# Side-chain substitutions in a minibinder against an MGMT family protein

The target is an MGMT family protein from Thermoprotei.

Target sequence: MARRSIGAEAIEEAVYILLMLIPLGRVTTYSSLARTLGISPRTVGRILSRNRNIVVIPCHRVVMRDGRIGGYTPGGVGIKKRLLELEGVRFRGDRVDPGCVIDIAEMLGVGRRSRAPNI

Starting binder sequence: SKELKEKLLDIIRKFSRRIVKRVEDPKQQERLKEVFDKMEEFIESPPSDDEAATAYEKHIFENLKKILEKYKNR

Predicted structure:
């Protein structure tokens, strides 16, 4: 069983705290959390899969960049979709409505020296 | 409420100090400091008259309190 460094535990805490900013009825993405903290989306996914406090830390409010739900450890994609729907998140087919998606890096203005070229 | 925003800022500052000092990589430290500074700015924006905004702030505060309590002994 690999030990996590003190720094890795600190990054996990930062991810959890950022999730507190996502209100009911909204989601964010693995990629926006990763950009906010300067880590990889894979690392974000690993951190969220280890979350043992699902009552307080809303890891179900993190979806893929294209709006697909992705995995959810406590019961899979079906439960995650139902939780999001109960919270008021809208779907277009199997994808979250883009109007419900918050890009945390953009919301906070972290790393604002680079512009997104997608217009 | 103004009082709730002050409580939120206080708890965010506690998390900032706890987290930043435990990361050794200087570039990662600077990013985390930037992130927490931006979170403080986000919380400090002018109050909304919206009941939903007040409920949102209360929800954040209660959840951050629970997380802080969980990590208090670390």
């Amino acid at each position: 069983m690999a030990r996590r460094s003190i720094g890795a535990e600190a990054i996990e805490e930062a991810v959890y705290i950022l999730l507190m900013l996502i209100p009911l009825g909204r989601v964010t993405t693995y990629s926006s959390l990763a950009r906010t903290l300067g880590i990889s989306p894979r690392t974000v996914g690993r951190i969220l899969s280890r979350n043992r406090n699902i009552v307080v830390i809303p890891c179900h409010r993190v979806v893929m960049r294209d709006g697909r739900i992705g995995g959810y450890t406590p019961g899979g994609v079906g439960i995650k979709k139902r939780l999001l729907e109960l919270e008021g998140v809208r779907f277009r087919g199997d994808r979250v409505d883009p109007g419900c998606v918050i890009d945390i890096a953009e919301m906070l203005g972290v790393g604002r020296r680079s512009r997104a070229p997608n217009i | 409420s103004k009082e709730l925003k002050e409580k939120l800022l206080d708890i965010i500052r506690k998390f900032s100090r706890r987290i930043v000092k435990r990361v050794e990589d200087p570039k990662q430290q600077e990013r985390l400091k930037e992130v927490f500074d931006k979170m403080e700015e986000f919380i400090e924006s002018p109050p909304s008259d919206d009941e939903a905004a007040t409920a949102y702030e209360k929800h954040i505060f209660e959840n951050l309190k629970k997380i802080l309590e969980k990590y208090k002994n670390r």

All structures and binding effects described here are computed predictions, not measurements.

## Phe15Tyr + Phe42Leu + Tyr56Gly

This variant is predicted to bind far worse than the starting design, which remains the baseline. Binder Tyr56 hydrogen-bonds to the backbone of target Leu21 and rests against target Pro23, whereas glycine holds no steady contact. Binder Leu42 keeps target Met107 but loses Leu108, and position 15 still meets target Ile17. The lost aromatic contacts at 42 and 56 are plausible causes, though neither is tested alone.

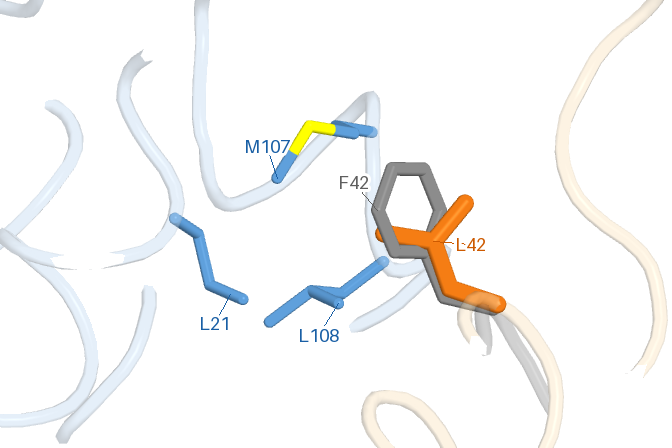
Phe42Leu, with the old side chain in gray, the new one in orange and target Leu21, Met107 and Leu108 in blue. Only one of the repeated predictions is pictured each time, with dashes for its possible hydrogen bonds; the text follows the consensus of the predictions, so the two can differ.

## Ile19Ser + Glu34Leu + Lys70Arg

The modelled interaction gets weaker. In the binder's first helix, Ile19 lies against target Ala10, Glu13 and Ala14, a patch that the small, polar serine only grazes. Binder Leu34 keeps target Val110 but cannot make glutamate's hydrogen bond to the target Gly111 backbone. Position 70 stays marginal, and binder Gln28 loses its hydrogen bond to target Leu37. These losses appear to outweigh some new packing elsewhere.

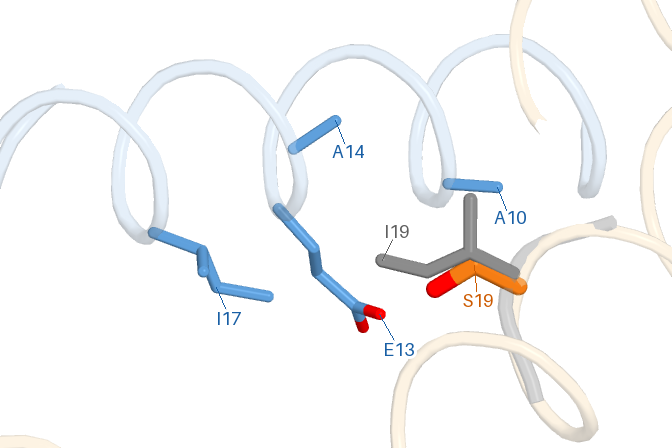
Ile19Ser beside target Ala10, Glu13, Ala14 and Ile17.

## Glu34Leu + Phe36Leu + Met39Thr

These second-helix substitutions come out far behind in the prediction. In the baseline, binder Phe36 touches target Ile17, while Met39 spans target Ile17, Leu21 and Leu108. Smaller side chains may leave this hydrophobic surface poorly covered, but the variant cannot be placed reliably on the target, so its contacts are unknown.

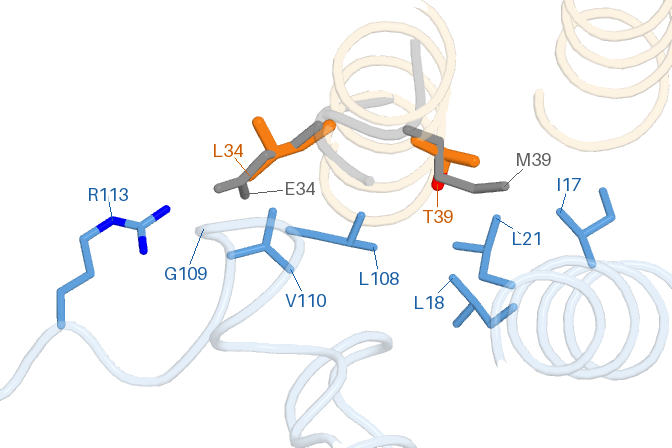
Met39Thr and Glu34Leu near target Ile17, Leu21, Leu108 and Val110.

## Met39Ile + Lys70Met

The pair is predicted to bind better and becomes the baseline. Binder Ile39 gives up target Ile17 but retains Leu21 and Leu108. In the third helix, Lys70 only brushes target Asn53, whereas Met70 settles against it and target Ile57. An uncharged, flexible side chain plausibly suits this partly hydrophobic spot, although the credit cannot be divided between the substitutions.

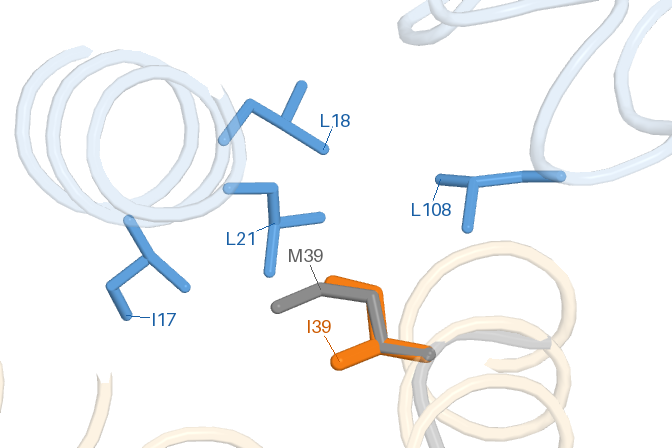
Met39Ile among target Ile17, Leu18, Leu21 and Leu108.

## Ile12Ala + Ile67Glu + Tyr71Phe

Here the modelled interaction gets much weaker. Binder Glu67 loses isoleucine's contact with target Tyr16 and puts a charge against the nonpolar target Met20, which is probably costly. Without its hydroxyl, binder residue 71 no longer holds steadily to target Glu13 and Tyr16. Binder position 12 also loses a faint contact with target Ile17.

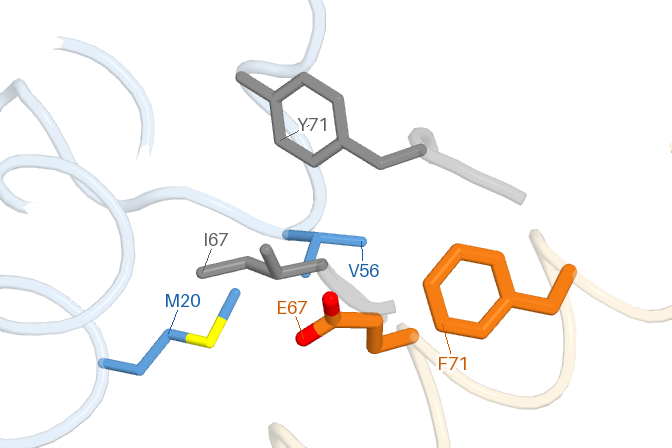
Ile67Glu and Tyr71Phe near target Met20 and Val56, with the old binder overlaid on the new pose.

## Arg22Leu

This single substitution is predicted to bind far worse. From the first helix, Arg22 forms salt bridges with target Glu9 and Glu13, leans on target Ile6 and Ala10, and shares a backbone hydrogen bond with target Gly7. Leucine keeps only Ile6, and binder Ile19 and Val35 lose packing too. Arginine seems to fit because its long stem covers nonpolar surface while its charged tip reaches the acids.

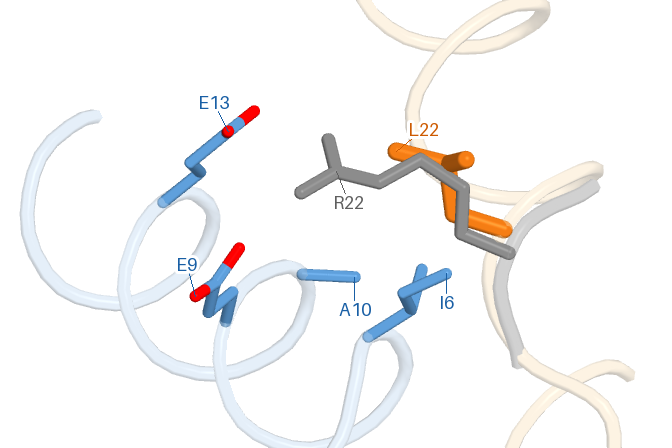
Arg22Leu with target Ile6, Glu9, Ala10 and Glu13.

## Phe15Glu

Phe15Glu comes out behind in the prediction. Both side chains touch target Ile17, but glutamate brings a negative charge close to target Glu13. Repulsion, together with a poorer match to the nonpolar isoleucine, is the likely explanation: a contact can persist while its chemistry worsens.

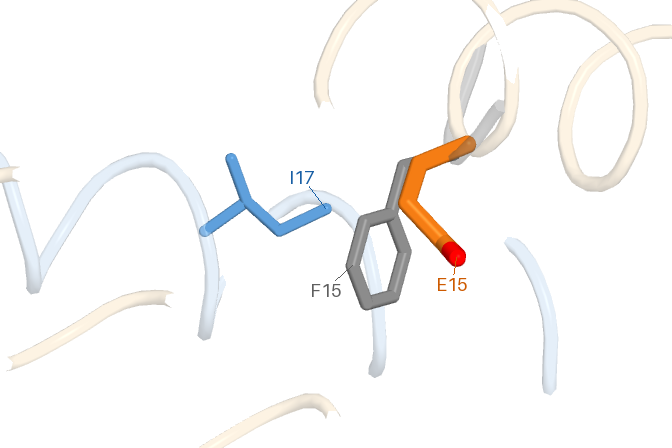
Phe15Glu next to target Ile17.

## Lys5Gln + Arg22Lys + Met70Glu

The computed interaction is much weaker. Although still positive, binder Lys22 loses the salt bridges and touches only target Ile6, suggesting that charge alone cannot replace arginine's reach and geometry. Binder Glu70 also abandons target Asn53 and Ile57, merely skimming Val56, so the blame may be shared. Position 5 has no steady target contact either way.

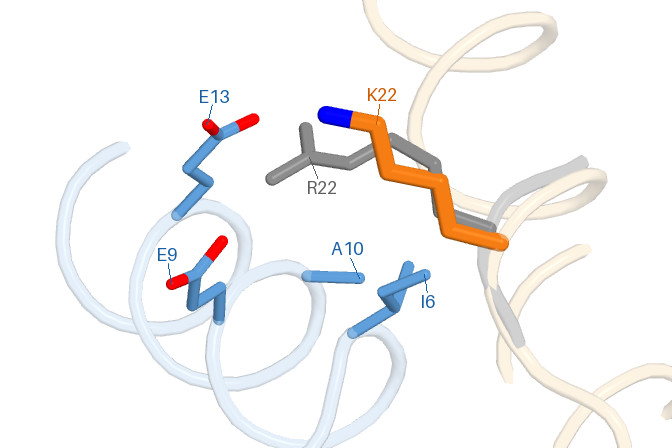
Arg22Lys with target Ile6, Glu9, Ala10 and Glu13.

## Arg22Phe + Arg31Glu

In the prediction, this pair falls far behind. Phenylalanine cannot form the salt bridges of binder Arg22, and glutamate cannot donate hydrogen bonds as binder Arg31 can to the backbone of target Arg35 and Thr36. No trustworthy bound arrangement emerges, so this explanation is inferred from the baseline alone.

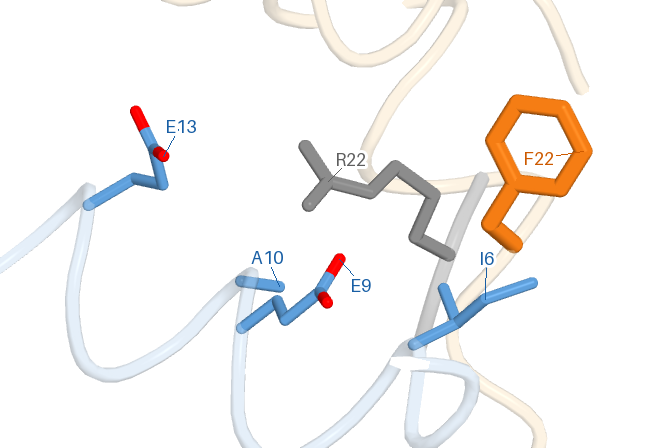
Arg22Phe with target Ile6, Glu9, Ala10 and Glu13.

## Ile67Leu

With Ile67Leu, the modelled interaction gets stronger, and the variant becomes the baseline. Leucine keeps the contacts with target Tyr16 and Met20 and adds target Ile17 and Ile57. The side chains are the same size, so shape probably matters: branching farther from the backbone may let leucine fill this hydrophobic patch more fully.

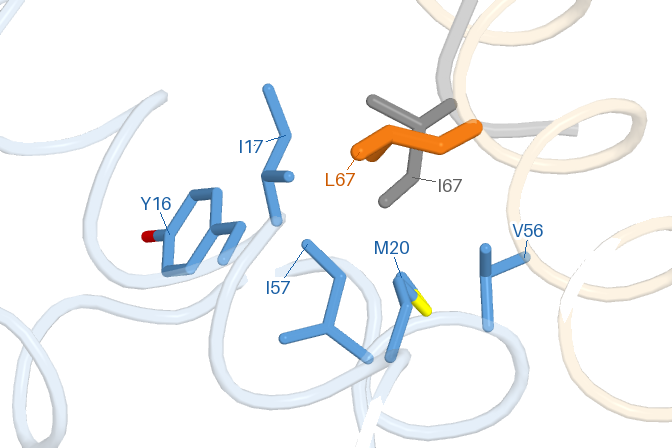
Ile67Leu among target Tyr16, Ile17, Met20, Val56 and Ile57.

## Phe15Tyr + Arg22Met + Glu34Met

This combination is predicted to bind far worse. Binder Met22 still lies against target Ile6, Glu9 and Ala10 but makes no salt bridges, again suggesting that packing there is insufficient. Binder Tyr15 loses steady contact with target Ile17, which may contribute, while position 34 keeps target Val110.

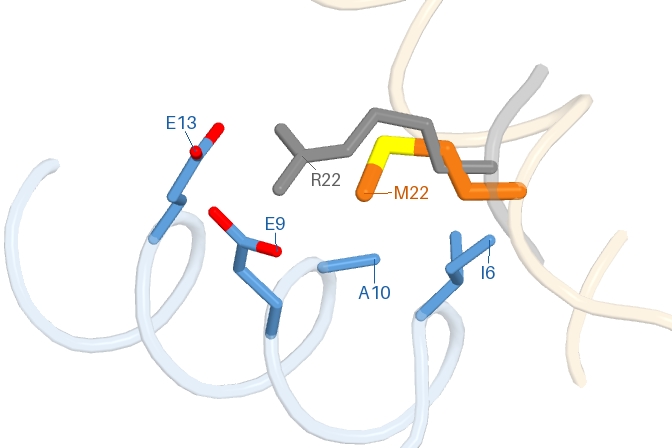
Arg22Met with target Ile6, Glu9, Ala10 and Glu13.

## Arg22Leu + Phe36Arg + Ile39Met

The prediction puts this variant far behind, with no dependable placement on the target. Arg22Leu is already damaging alone, and Phe36Arg introduces a charge where a ring meets the hydrophobic target Ile17. The effect of restoring binder Met39 cannot be separated from these.

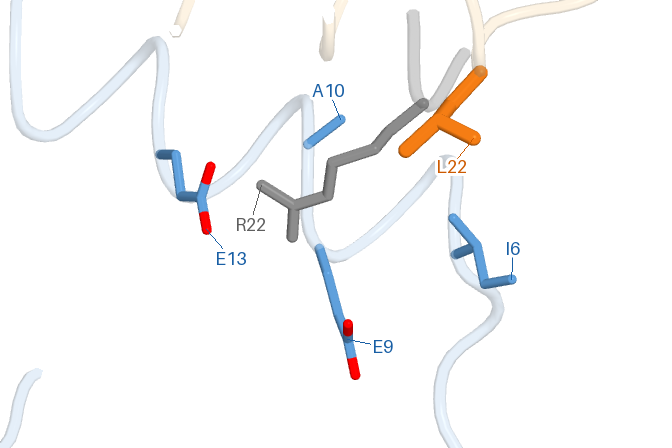
Arg22Leu in this variant, with target Ile6, Glu9, Ala10 and Glu13.

## Val23Ile

Predicted binding is essentially unchanged, and the baseline stays. In the loop after the first helix, Val23 only grazes target Gly7, Ala10 and Ile11. The larger isoleucine sits more firmly against Gly7 and Ile11, and binder Leu32 gains target Leu37, yet the extra contact brings no clear benefit.

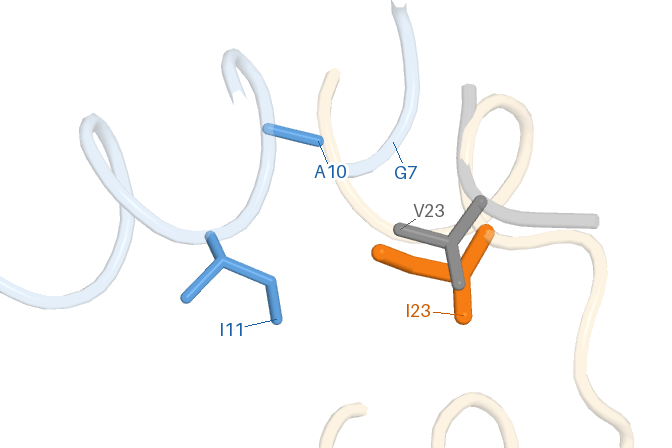
Val23Ile beside target Gly7, Ala10 and Ile11.

## Phe42Tyr

Phe42Tyr comes out about level in the prediction and is not kept here. Either ring rests against target Met107 and Leu108, and the added hydroxyl shows no hydrogen bond to the target. A new contact between binder Met70 and target Val56 makes no evident difference.

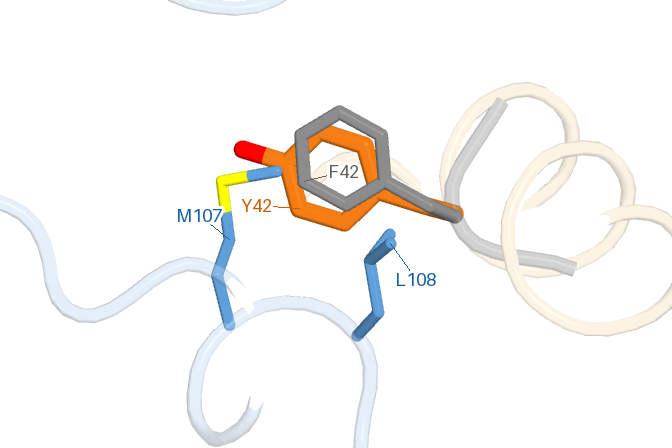
Phe42Tyr beside target Met107 and Leu108.

## Lys5Gln + Phe42Tyr + His59Arg

This variant comes out ahead in the prediction, and all three substitutions enter the baseline. Binder Tyr42 keeps target Met107 and Leu108. His59 lightly touches target Arg61, but neither Arg59 nor Gln5 has a steady target contact. Since Phe42Tyr alone is neutral, the gain presumably involves the other substitutions or the combination, but the contacts do not explain it.

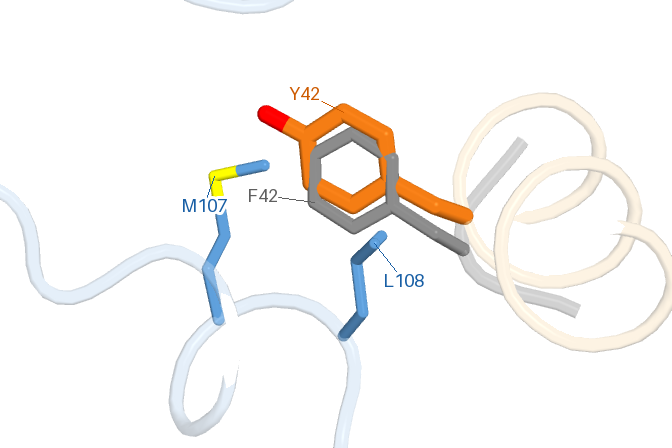
Phe42Tyr in this variant, beside target Met107 and Leu108.

## Gln28Met + Ala52Glu + Lys66Val

The modelled interaction stays about as strong, so the baseline stands. Binder Met28 keeps target Ile11 but loses the hydrogen bond to the target Leu37 backbone, and binder Leu32 slips off Ile11. Position 52 has no steady target contact, and position 66 still meets target Val56. The hydrogen bond seems dispensable, unless another change compensates.

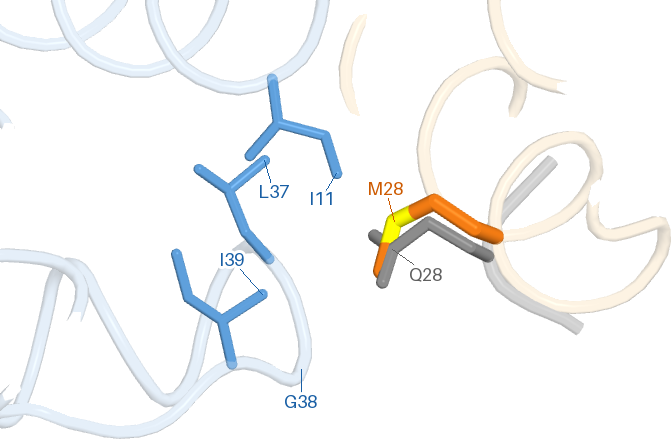
Gln28Met near target Ile11, Leu37, Gly38 and Ile39.

## Lys66Val

Alone, Lys66Val is predicted to bind about equally well and is not carried forward. Lysine and valine both touch target Val56, suggesting that either offers enough nonpolar surface. Binder Arg59 now approaches the like-charged target Arg61, without an evident net cost.

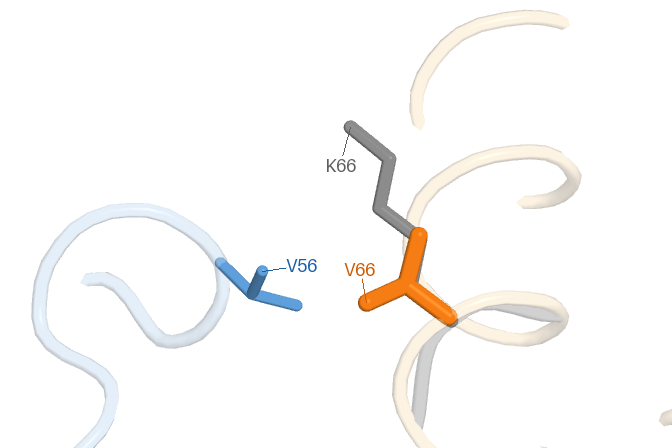
Lys66Val next to target Val56.

## Lys5Gln + Met39Ile + Phe42Tyr + His59Arg + Ile67Leu + Lys70Met

These retained substitutions give the best design overall, which has a confidently modelled interface and is predicted to bind far better than the start.

Final binder sequence: SKELQEKLLDIIRKFSRRIVKRVEDPKQQERLKEVFDKIEEYIESPPSDDEAATAYEKRIFENLKKLLEMYKNR

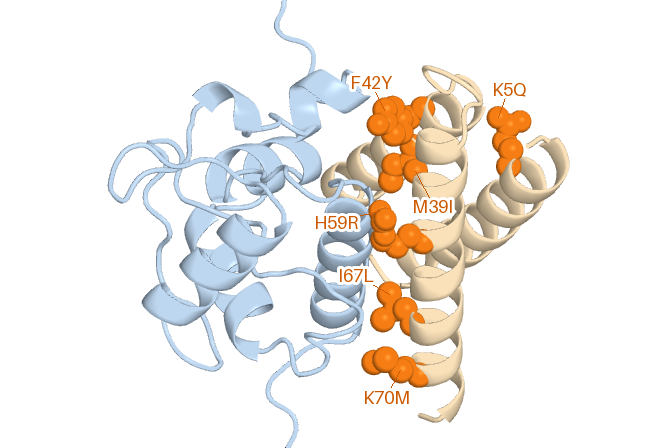
The final complex, with the target in pale blue, the binder in pale orange and side chains that differ from the start as orange spheres.

## What this target wants from a binder

The predictions most clearly favor arginine at binder position 22, paired with target Glu9 and Glu13; every variant replacing it falls far behind, even with lysine. Binder Arg18 also pairs with Glu13, while Arg31 and Tyr56 supply hydrogen bonds to the target backbone.

Elsewhere, the models favor well-fitting hydrophobic side chains. Binder Phe15 and Phe36 cover target Ile17, Ile19 covers target Ala10 and Ala14, and Ile39 meets target Leu21 and Leu108. Phenylalanine or tyrosine serves at 42. In the third helix, leucine is preferred to isoleucine at 67, and methionine at 70 belongs to a favorable pair.

The predictions argue against a negative charge at 15 and, less directly, at 31, 67 and 70. Variants that shrink residues 19, 36, 42 or 56 also fare poorly, though always alongside other changes. Positions 23, 28 and 66 tolerate the hydrophobic replacements tried, with no predicted gain.